A binder for this site on dynactin subunit 1 has to solve two chemical problems at once. The surface offers aromatic and aliphatic side chains that can be buried, but they lie among lysines, asparagines and glutamines, largely on loops, whose polar groups need either water or a partner. All structures and outcomes discussed here are computed, and none is measured in an assay.

The target sequence is: MSLQLGSRVEVTGKNVLGTVAYLGNTSFAVGKWVGIILDEPKGKNNGLVNGKQYFECDENCGLFVKQNQLTLIDESGNRIDLSSLETSTPASKLVTPKAGSRLSR

The starting design, an 80-residue helical minibinder, is: GPKKVEDMTMKEYLEFLRENIDEILEEEEFSPEIREIQLMLKEVLKDPGLFNKLYEKANAMDMMEVLDEAVRLVKEKRNQ

In silico complex, binder last:
């Protein structure tokens, strides 16, 4: 199980759920970051940061965190701690059949 | 090699930045606004007292909180 766009996550220590909307480098901090759209306005931005649009959401619903600050929530509702795991590349998720699989039951 | 940057905790990331911020500022093409923020972050990273204040709470912070706090610490120091 690995992190991808659209993944459901809990931000560790903030007790809030969200959806992964961005994976990659940013202009404001070196390294790779995870951009999250939160279910509640407990974040810091709306996806537009210093003139660059990373994703779009309501004000204060966006966050940028390290992957080890996240707990992945799988289709069954199980929590998988990412603090010790390496993030897979986005390409590995692009080879799967359409995400709306009717086989998800 | 050290741990991959994406696998670091925020505390580890700040240690990485402290060791590398001069090279980062030379190699990265930050916009003027972002560069100013990065220079304030450097000031925090190089001041043991300010670094400790940021470092103690870093694992509970997202990246925008880290940048905001670094700016706040520098401005507070300059007003003392």
């Amino acid at each position: 199980m690995s992190l991808q766009l659209g993944s459901r996550v809990e931000v560790t220590g903030k007790n809030v759920l969200g959806t992964v909307a961005y994976l990659g480098n940013t202009s404001f901090a070196v390294g790779k970051w995870v951009g999250i759209i939160l279910d509640e306005p407990k974040g810091k931005n709306n996806g537009l940061v210093n003139g660059k649009q990373y994703f779009e959401c309501d004000e204060n619903c966006g966050l940028f965190v390290k992957q080890n600050q996240l707990t992945l929530i799988d289709e069954s509702g199980n929590r998988i701690d990412l603090s010790s795991l390496e993030t897979s590349t986005p390409a590995s998720k692009l080879v799967t059949p359409k995400a709306g699989s009717r086989l998800s039951r | 090699g050290p741990k991959k940057v994406e696998d670091m905790t925020m505390k580890e990331y700040l240690e990485f930045l402290r060791e590398n911020i001069d090279e980062i500022l030379e190699e990265e093409e930050f916009s003027p606004e972002i560069r100013e923020i990065q220079l304030m972050l450097k000031e925090v990273l190089k001041d043991p007292g300010l670094f400790n204040k940021l470092y103690e709470k870093a694992n509970a912070m997202d990246m925008m909180e880290v940048l905001d706090e670094a700016v706040r610490l520098v401005k507070e120091k300059r007003n003392q």

At the outset, binder Met63, Met64 and Leu67 in helix 4 gather around target Phe28, joined by Ile34 from helix 2. Binder Tyr13 in helix 1 lies against target Val30, Trp33 and Lys66, while binder Glu65 and Asp68 pair with target Lys14 and Lys44, respectively. Every replacement below is in the binder, and each variant is built on the best design so far and compared with it.

The Asp7Tyr/Asn59Asp/Asp62Ser variant is predicted to reduce affinity sharply. Asp7, in a binder loop, hydrogen-bonds to target Gln67 and, through a backbone bond, to Asn68. Binder Asn59 only grazes target Gln69, and binder Asp62 rests on target Leu63. The variant has no reliably modelled binding position, so its contacts are unknown. A bulky ring may suit the polar surroundings of position 7 poorly, but any of the replacements could be responsible.

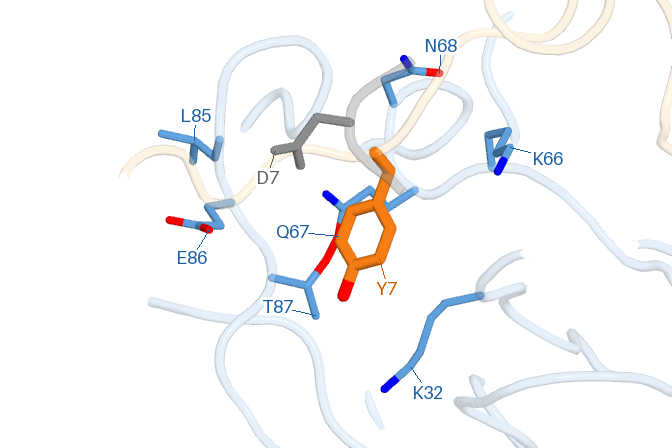
Asp7Tyr is laid onto the earlier pose near target Gln67 and Asn68, with the old side chain gray, the new one orange and target residues blue. Each close-up shows one of several predicted models, with close polar atoms joined by dashes; the text counts only contacts that most of the models share.

Asp7Tyr/Glu65Asp loses heavily on predicted affinity against the starting design. Binder Glu65 forms a salt bridge with target Lys14 and leans on Lys44, and aspartate keeps that charge with a shorter reach. Again no dependable complex emerges. The shared Asp7Tyr is the natural suspect, although it is not tested alone.

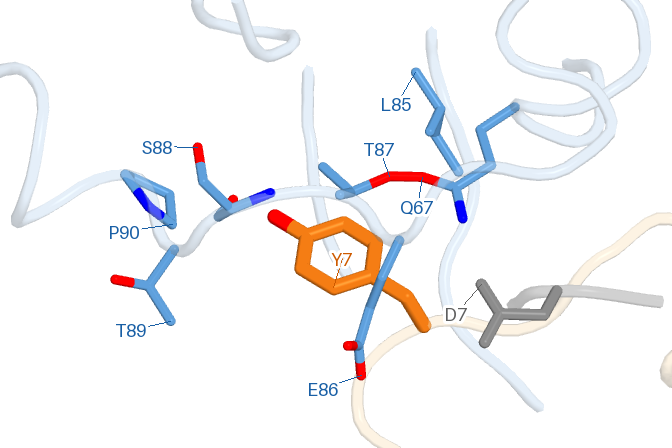
Asp7Tyr is superimposed on the earlier pose, with target Gln67 and Leu85 through Pro90.

Phe30His/Leu67Val performs far worse in the prediction than the starting design. Binder Phe30 only brushes target Ser27 and Val30, whereas binder Leu67 packs against target Phe28. The variant cannot be placed with confidence. Valine may be too short to cover the target's ring, and the more polar histidine may weaken the binder's own packing.

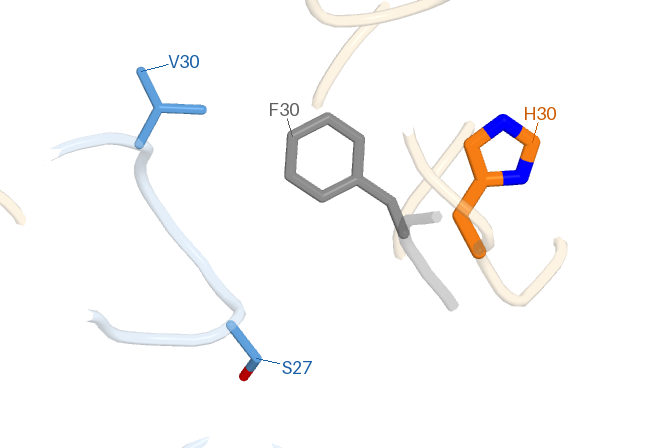
Phe30His is laid onto the earlier pose beside target Ser27 and Val30.

With Ile34Tyr/Met63Trp/Met64Tyr, the binder is expected to bind much less avidly. All three original side chains touch target Phe28. Binder Met63 also reaches target Ala29 and Trp33 and makes a backbone-to-backbone hydrogen bond with Phe64, while binder Met64 meets target Lys44 and Val49. No convincing pose remains. Methionine can bend to fit a surface, and large, rigid rings plausibly overcrowd this one.

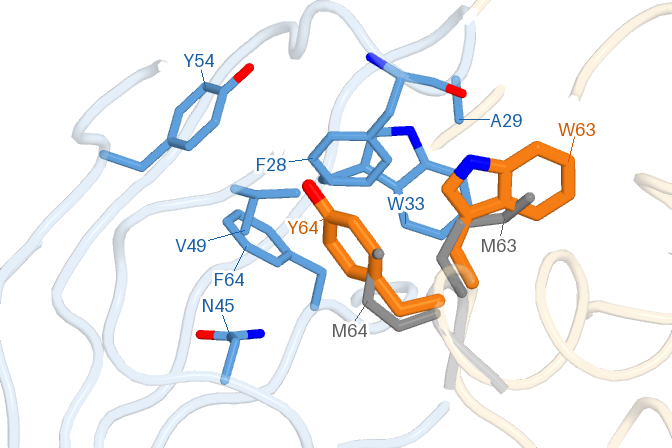
Met63Trp and Met64Tyr are superimposed on the earlier pose among target Phe28, Trp33, Val49 and Phe64.

The modelled complex suggests that Met8Ser/Ile34Tyr loosens binding greatly. Binder Ser8 keeps the backbone hydrogen bond that Met8 makes with target Asn68. Binder Tyr34 still contacts target Phe28 and Asn50, but trades Ser27 for Val49. Elsewhere, binder Ser31 gains a hydrogen bond to target Asn50, and binder Asp7 loses its bond to target Gln67. These modest shifts do not explain so large a loss, though tyrosine at 34 has now appeared in two poor variants.

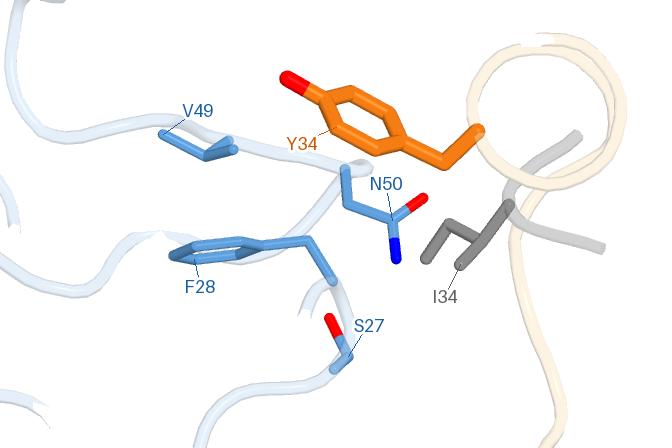
Ile34Tyr is shown with target Ser27, Phe28, Val49 and Asn50.

Incorporating Tyr13Trp/Met64Lys is predicted to cut affinity severely. Binder Tyr13 does two jobs: its ring packs against the target, and it hydrogen-bonds to the backbone of target Val30. Tryptophan is larger and lacks the hydroxyl, while lysine at binder position 64 would bring positive charge close to target Lys44. Either could explain why no trustworthy pose is found.

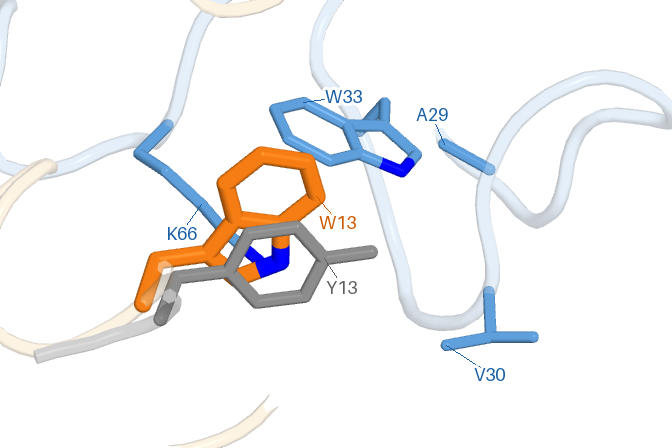
Tyr13Trp is laid onto the earlier pose near target Val30, Trp33 and Lys66.

The Leu17Ala/Gln38Leu/Asp62Leu variant is computed to be strongly affinity-reducing. Binder Leu17 has only a glancing contact with target Val30, binder Gln38 hydrogen-bonds to the backbone of target Phe28, and binder Asp62 lies on target Leu63. The new complex is too uncertain to read. A leucine side chain cannot hydrogen-bond, so losing the amide at 38 is one plausible cause.

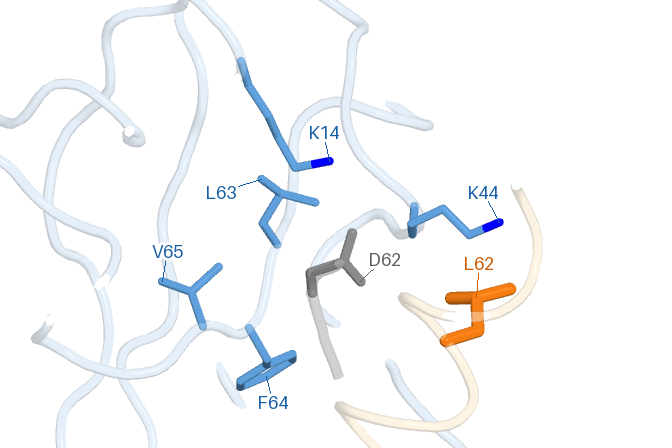
Asp62Leu is superimposed on the earlier pose near target Lys14, Lys44 and Leu63.

Thr9Ser/Leu67Phe wins plainly on predicted affinity against the starting design. Binder position 9 only skims target Asn68 before and after. Binder Phe67 packs on target Phe28 as leucine did, but offers a broader, aromatic face. That is the likelier source of the gain, though the replacements are not separated. The gain comes even though binder Asp7 loses its bond to target Gln67 and binder Ile34 leaves target Ser27. Both replacements are carried forward.

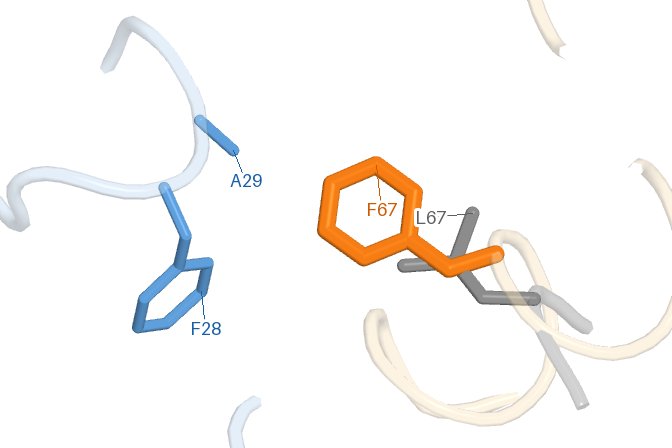
Leu67Phe is shown beside target Phe28 and Ala29.

Leu39Lys/Asn52Glu/Phe67Gln performs much worse in the model than this new best design. Binder positions 39 and 52 have no lasting target contact in either form. Binder Gln67 exchanges the packing against target Phe28 for a hydrogen bond to that residue's backbone. This suggests that a polar bond is poor payment for lost nonpolar cover, although the other replacements could also disturb the binder's fold.

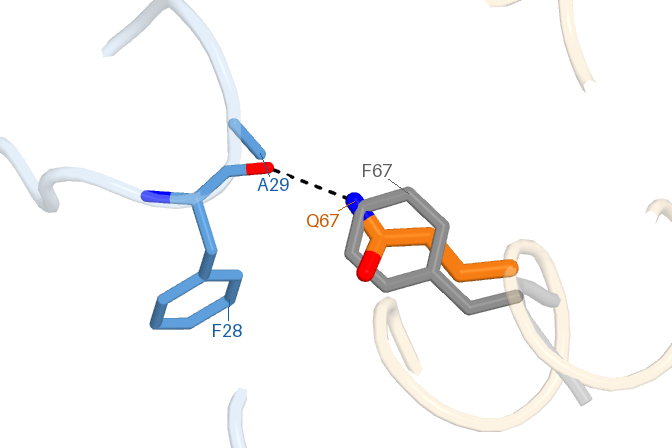
Phe67Gln is shown beside target Phe28 and Ala29.

With Ser9Thr/Gln38Trp/Asp62Ser, the binder is predicted to bind far less avidly. Binder position 9 returns to its original threonine, and position 62, against target Leu63, gets a smaller side chain. Tryptophan replaces the binder amide that bonds to the backbone of target Phe28. No reliable pose results, and the loss of Gln38 is again a candidate cause.

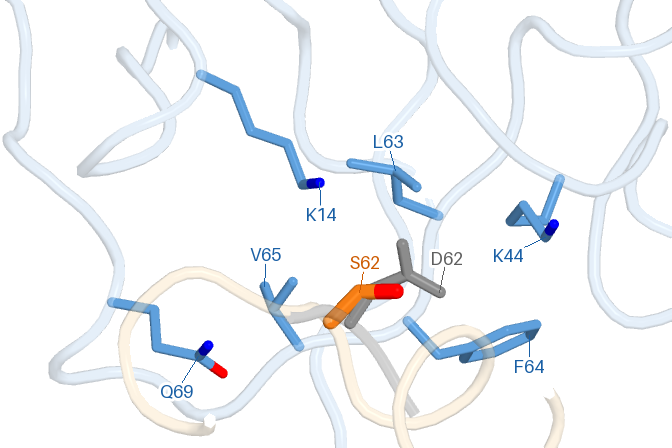
Asp62Ser is laid onto the earlier pose near target Lys44, Leu63 and Gln69.

The modelled complex suggests that Met8Phe/Ala60Met leaves binding about unchanged. Binder Phe8 gives up the backbone hydrogen bond to target Asn68 and only brushes that residue and Lys66. Binder Met60 packs against target Gly13, a residue with no side chain to obstruct it, in place of the backbone bond to Lys14 that Ala60 makes in the starting design. Binder Asp7 regains its bond to target Gln67. Gains and losses may cancel, and neither replacement is kept.

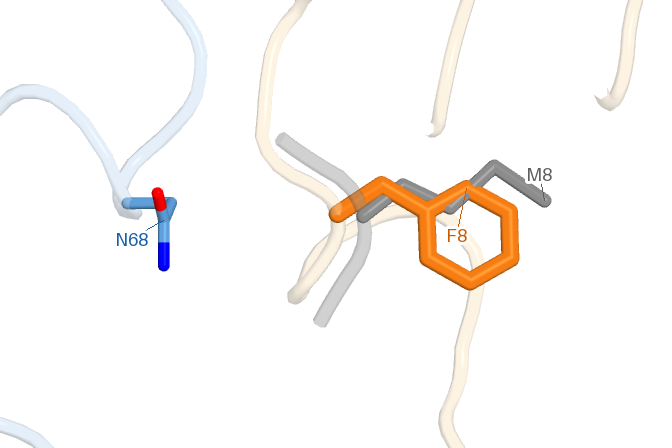
Met8Phe is shown next to target Asn68.

Incorporating Tyr13Leu/Ile34Ala is expected to lower affinity substantially. Leucine removes the ring and hydroxyl with which binder Tyr13 engages target Val30 and its neighbours. Alanine removes most of the side chain that binder Ile34 sets against target Phe28 and Asn50. The variant finds no credible pose, perhaps because both patches lose cover together.

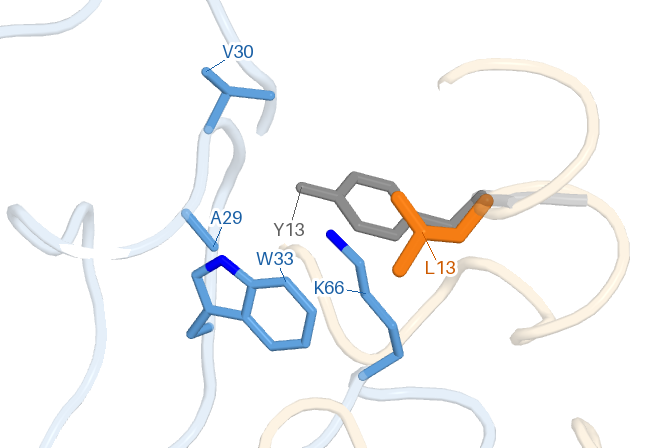
Tyr13Leu is superimposed on the earlier pose near target Val30, Trp33 and Lys66.

The Met8His/Glu29Arg variant is predicted to weaken affinity greatly. Binder Met8 has its backbone bond to target Asn68, binder Glu29 has no consistent target contact, and the variant's placement is uncertain. The contacts offer little explanation, though turning an acid into a base may be unfavorable near a lysine-rich site.

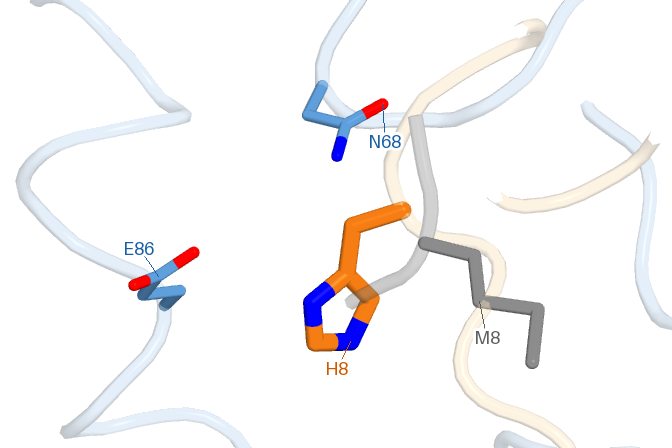
Met8His is laid onto the earlier pose with target Asn68 and Glu86.

Tyr13Phe/Phe67Val loses by a wide margin on predicted affinity against the best design so far. Phenylalanine keeps the ring at binder position 13 but drops the hydroxyl needed to bond to the backbone of target Val30. Valine shrinks the surface that binder position 67 offers target Phe28. With no dependable pose, and both positions implicated in earlier losses, the blame cannot be divided.

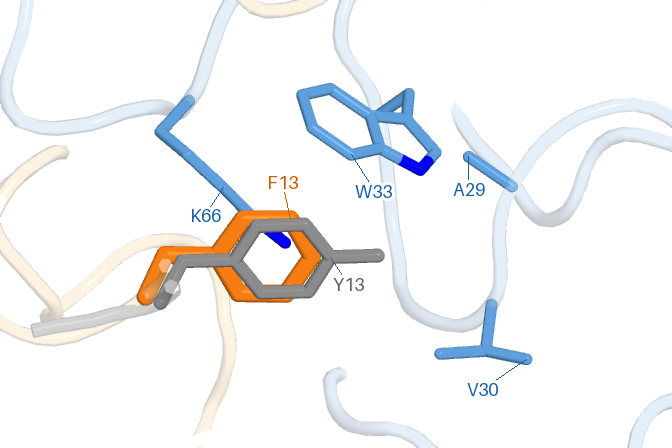
Tyr13Phe is superimposed on the earlier pose near target Val30, Trp33 and Lys66.

Asn59Asp/Asp62Ser performs clearly better in the prediction than the best design so far. Binder Asn59 by now has a backbone hydrogen bond with target Gln69, and Asp59 preserves it. Binder Ser62 trades packing on target Leu63 for light contact with Lys44, Leu63, Phe64, Val65 and Gln69. The smaller residue may let the loop settle while the negative charge moves to position 59, but the contacts do not establish this. Both replacements are carried forward. The same pair appeared in the first variant, which strengthens the case against Asp7Tyr, although the background differs.

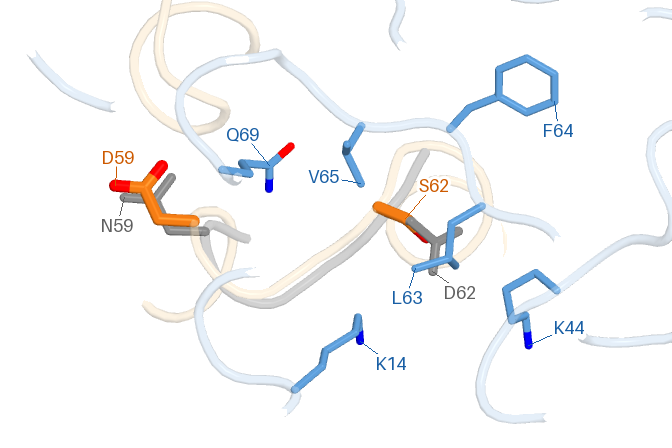
Asp62Ser and Asn59Asp are shown with target Lys14, Lys44, Leu63 and Gln69.

With Asp59Glu/Phe67Asp, the binder is expected to bind much less avidly than the updated best design. Glutamate lengthens the binder residue bonded to target Gln69, while aspartate puts a charge where binder Phe67 covers target Phe28. No confident complex is obtained. Stripping water from a carboxylate beside a nonpolar ring is costly, making position 67 the likelier culprit.

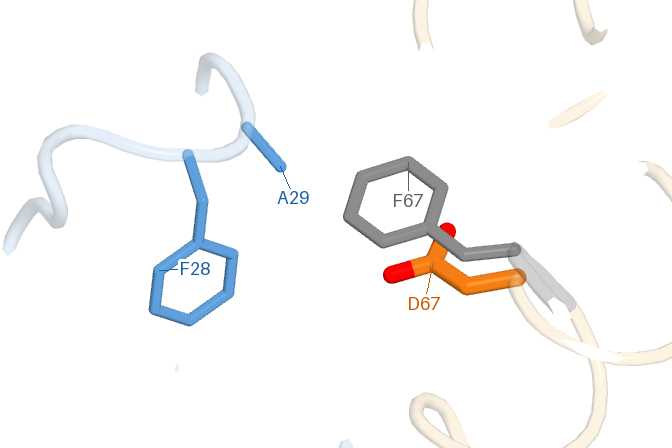
Phe67Asp is laid onto the earlier pose beside target Phe28 and Ala29.

The modelled complex suggests that Met8Glu/Ala60Met/Glu65Asp tightens binding appreciably. Binder Glu8 exchanges the backbone bond to target Asn68 for packing and a salt bridge with Lys66. Binder Met60 rests on target Gly13, where Ala60 only grazed Lys14 and Gln69. Binder Asp65 keeps the salt bridge to target Lys14 and adds one to Lys44. Since Ala60Met earlier came with no net gain, better charge pairing is an attractive explanation, though no replacement is isolated. All three are carried forward.

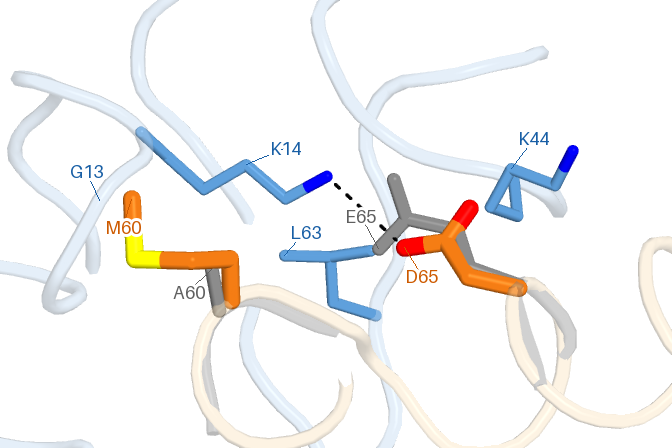
Glu65Asp and Ala60Met are shown with target Gly13, Lys14, Lys44 and Leu63.

Incorporating Asp7Ser/Glu28Gln/Phe30Met is predicted to reduce affinity markedly. Binder Asp7 has a backbone bond with target Asn68, binder Glu28 packs on target Val30, and binder Phe30 lightly touches the target loop from Ser27 to Val30. The variant has no secure pose. Removing two acids may weaken attraction to this basic site, and the lost ring may have supported the binder's own loop.

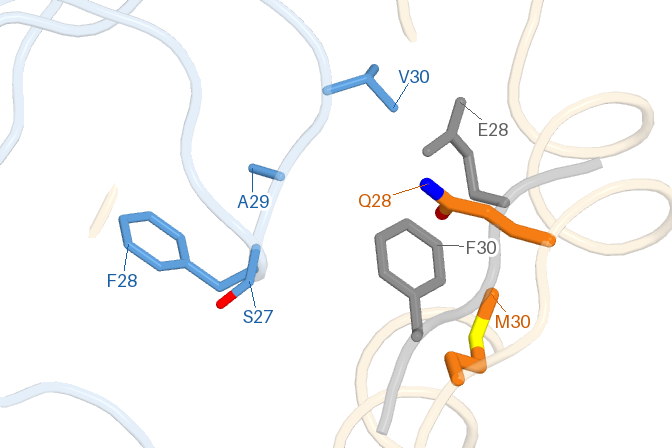
Glu28Gln and Phe30Met are superimposed on the earlier pose along target Ser27 through Val30.

The Ile34Val/Gln38Ile variant is computed to lower affinity steeply. Valine trims the binder side chain touching target Phe28 and Asn50, and isoleucine cannot reproduce the hydrogen bond from binder Gln38 to the backbone of target Phe28. No reliable pose is found, as with the other nonpolar replacements of Gln38.

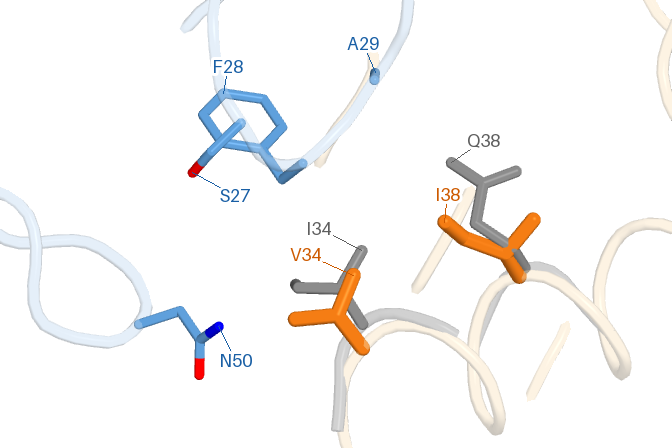
Ile34Val and Gln38Ile are laid onto the earlier pose near target Phe28 and Asn50.

The best design overall carries Met8Glu/Thr9Ser/Asn59Asp/Ala60Met/Asp62Ser/Glu65Asp/Leu67Phe. Its interface is modelled with confidence, and it is predicted to bind far better than the starting design.

Its sequence is: GPKKVEDESMKEYLEFLRENIDEILEEEEFSPEIREIQLMLKEVLKDPGLFNKLYEKADMMSMMDVFDEAVRLVKEKRNQ

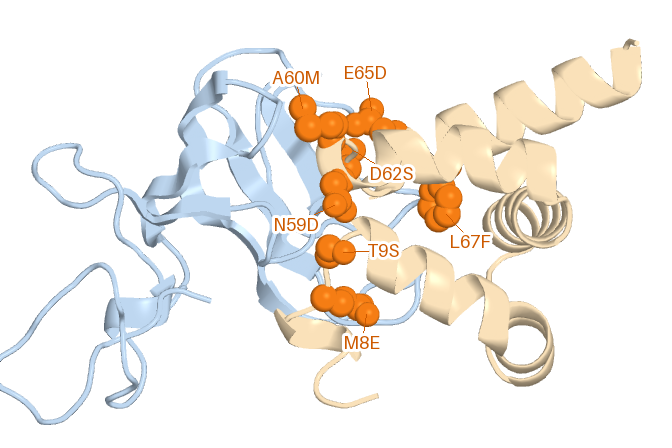
The whole final complex is shown with the target pale blue, the binder pale orange and the side chains that differ from the start as orange spheres.

The predictions favor a binder that covers target Phe28 with well-fitted nonpolar side chains: phenylalanine at 67, flexible methionines at 63 and 64, and isoleucine at 34. They favor keeping binder Tyr13 and Gln38, which hydrogen-bond to the target backbone at Val30 and Phe28. Around this centre they favor acids, with binder Glu8 facing target Lys66, binder Asp65 between target Lys14 and Lys44, and binder Asp68 also facing Lys44. Aspartate at binder position 59, methionine at 60 and a small serine at 62 complete the preferred arrangement.

The predictions disfavor variants with a small or polar residue at binder position 67, large rings at 7, 34, 63 or 64, a shortened side chain at 34, added positive charge, or any tested substitute for Tyr13, Phe30 or Gln38. Because every replacement was tested in combination, these patterns are firmest where they recur across variants.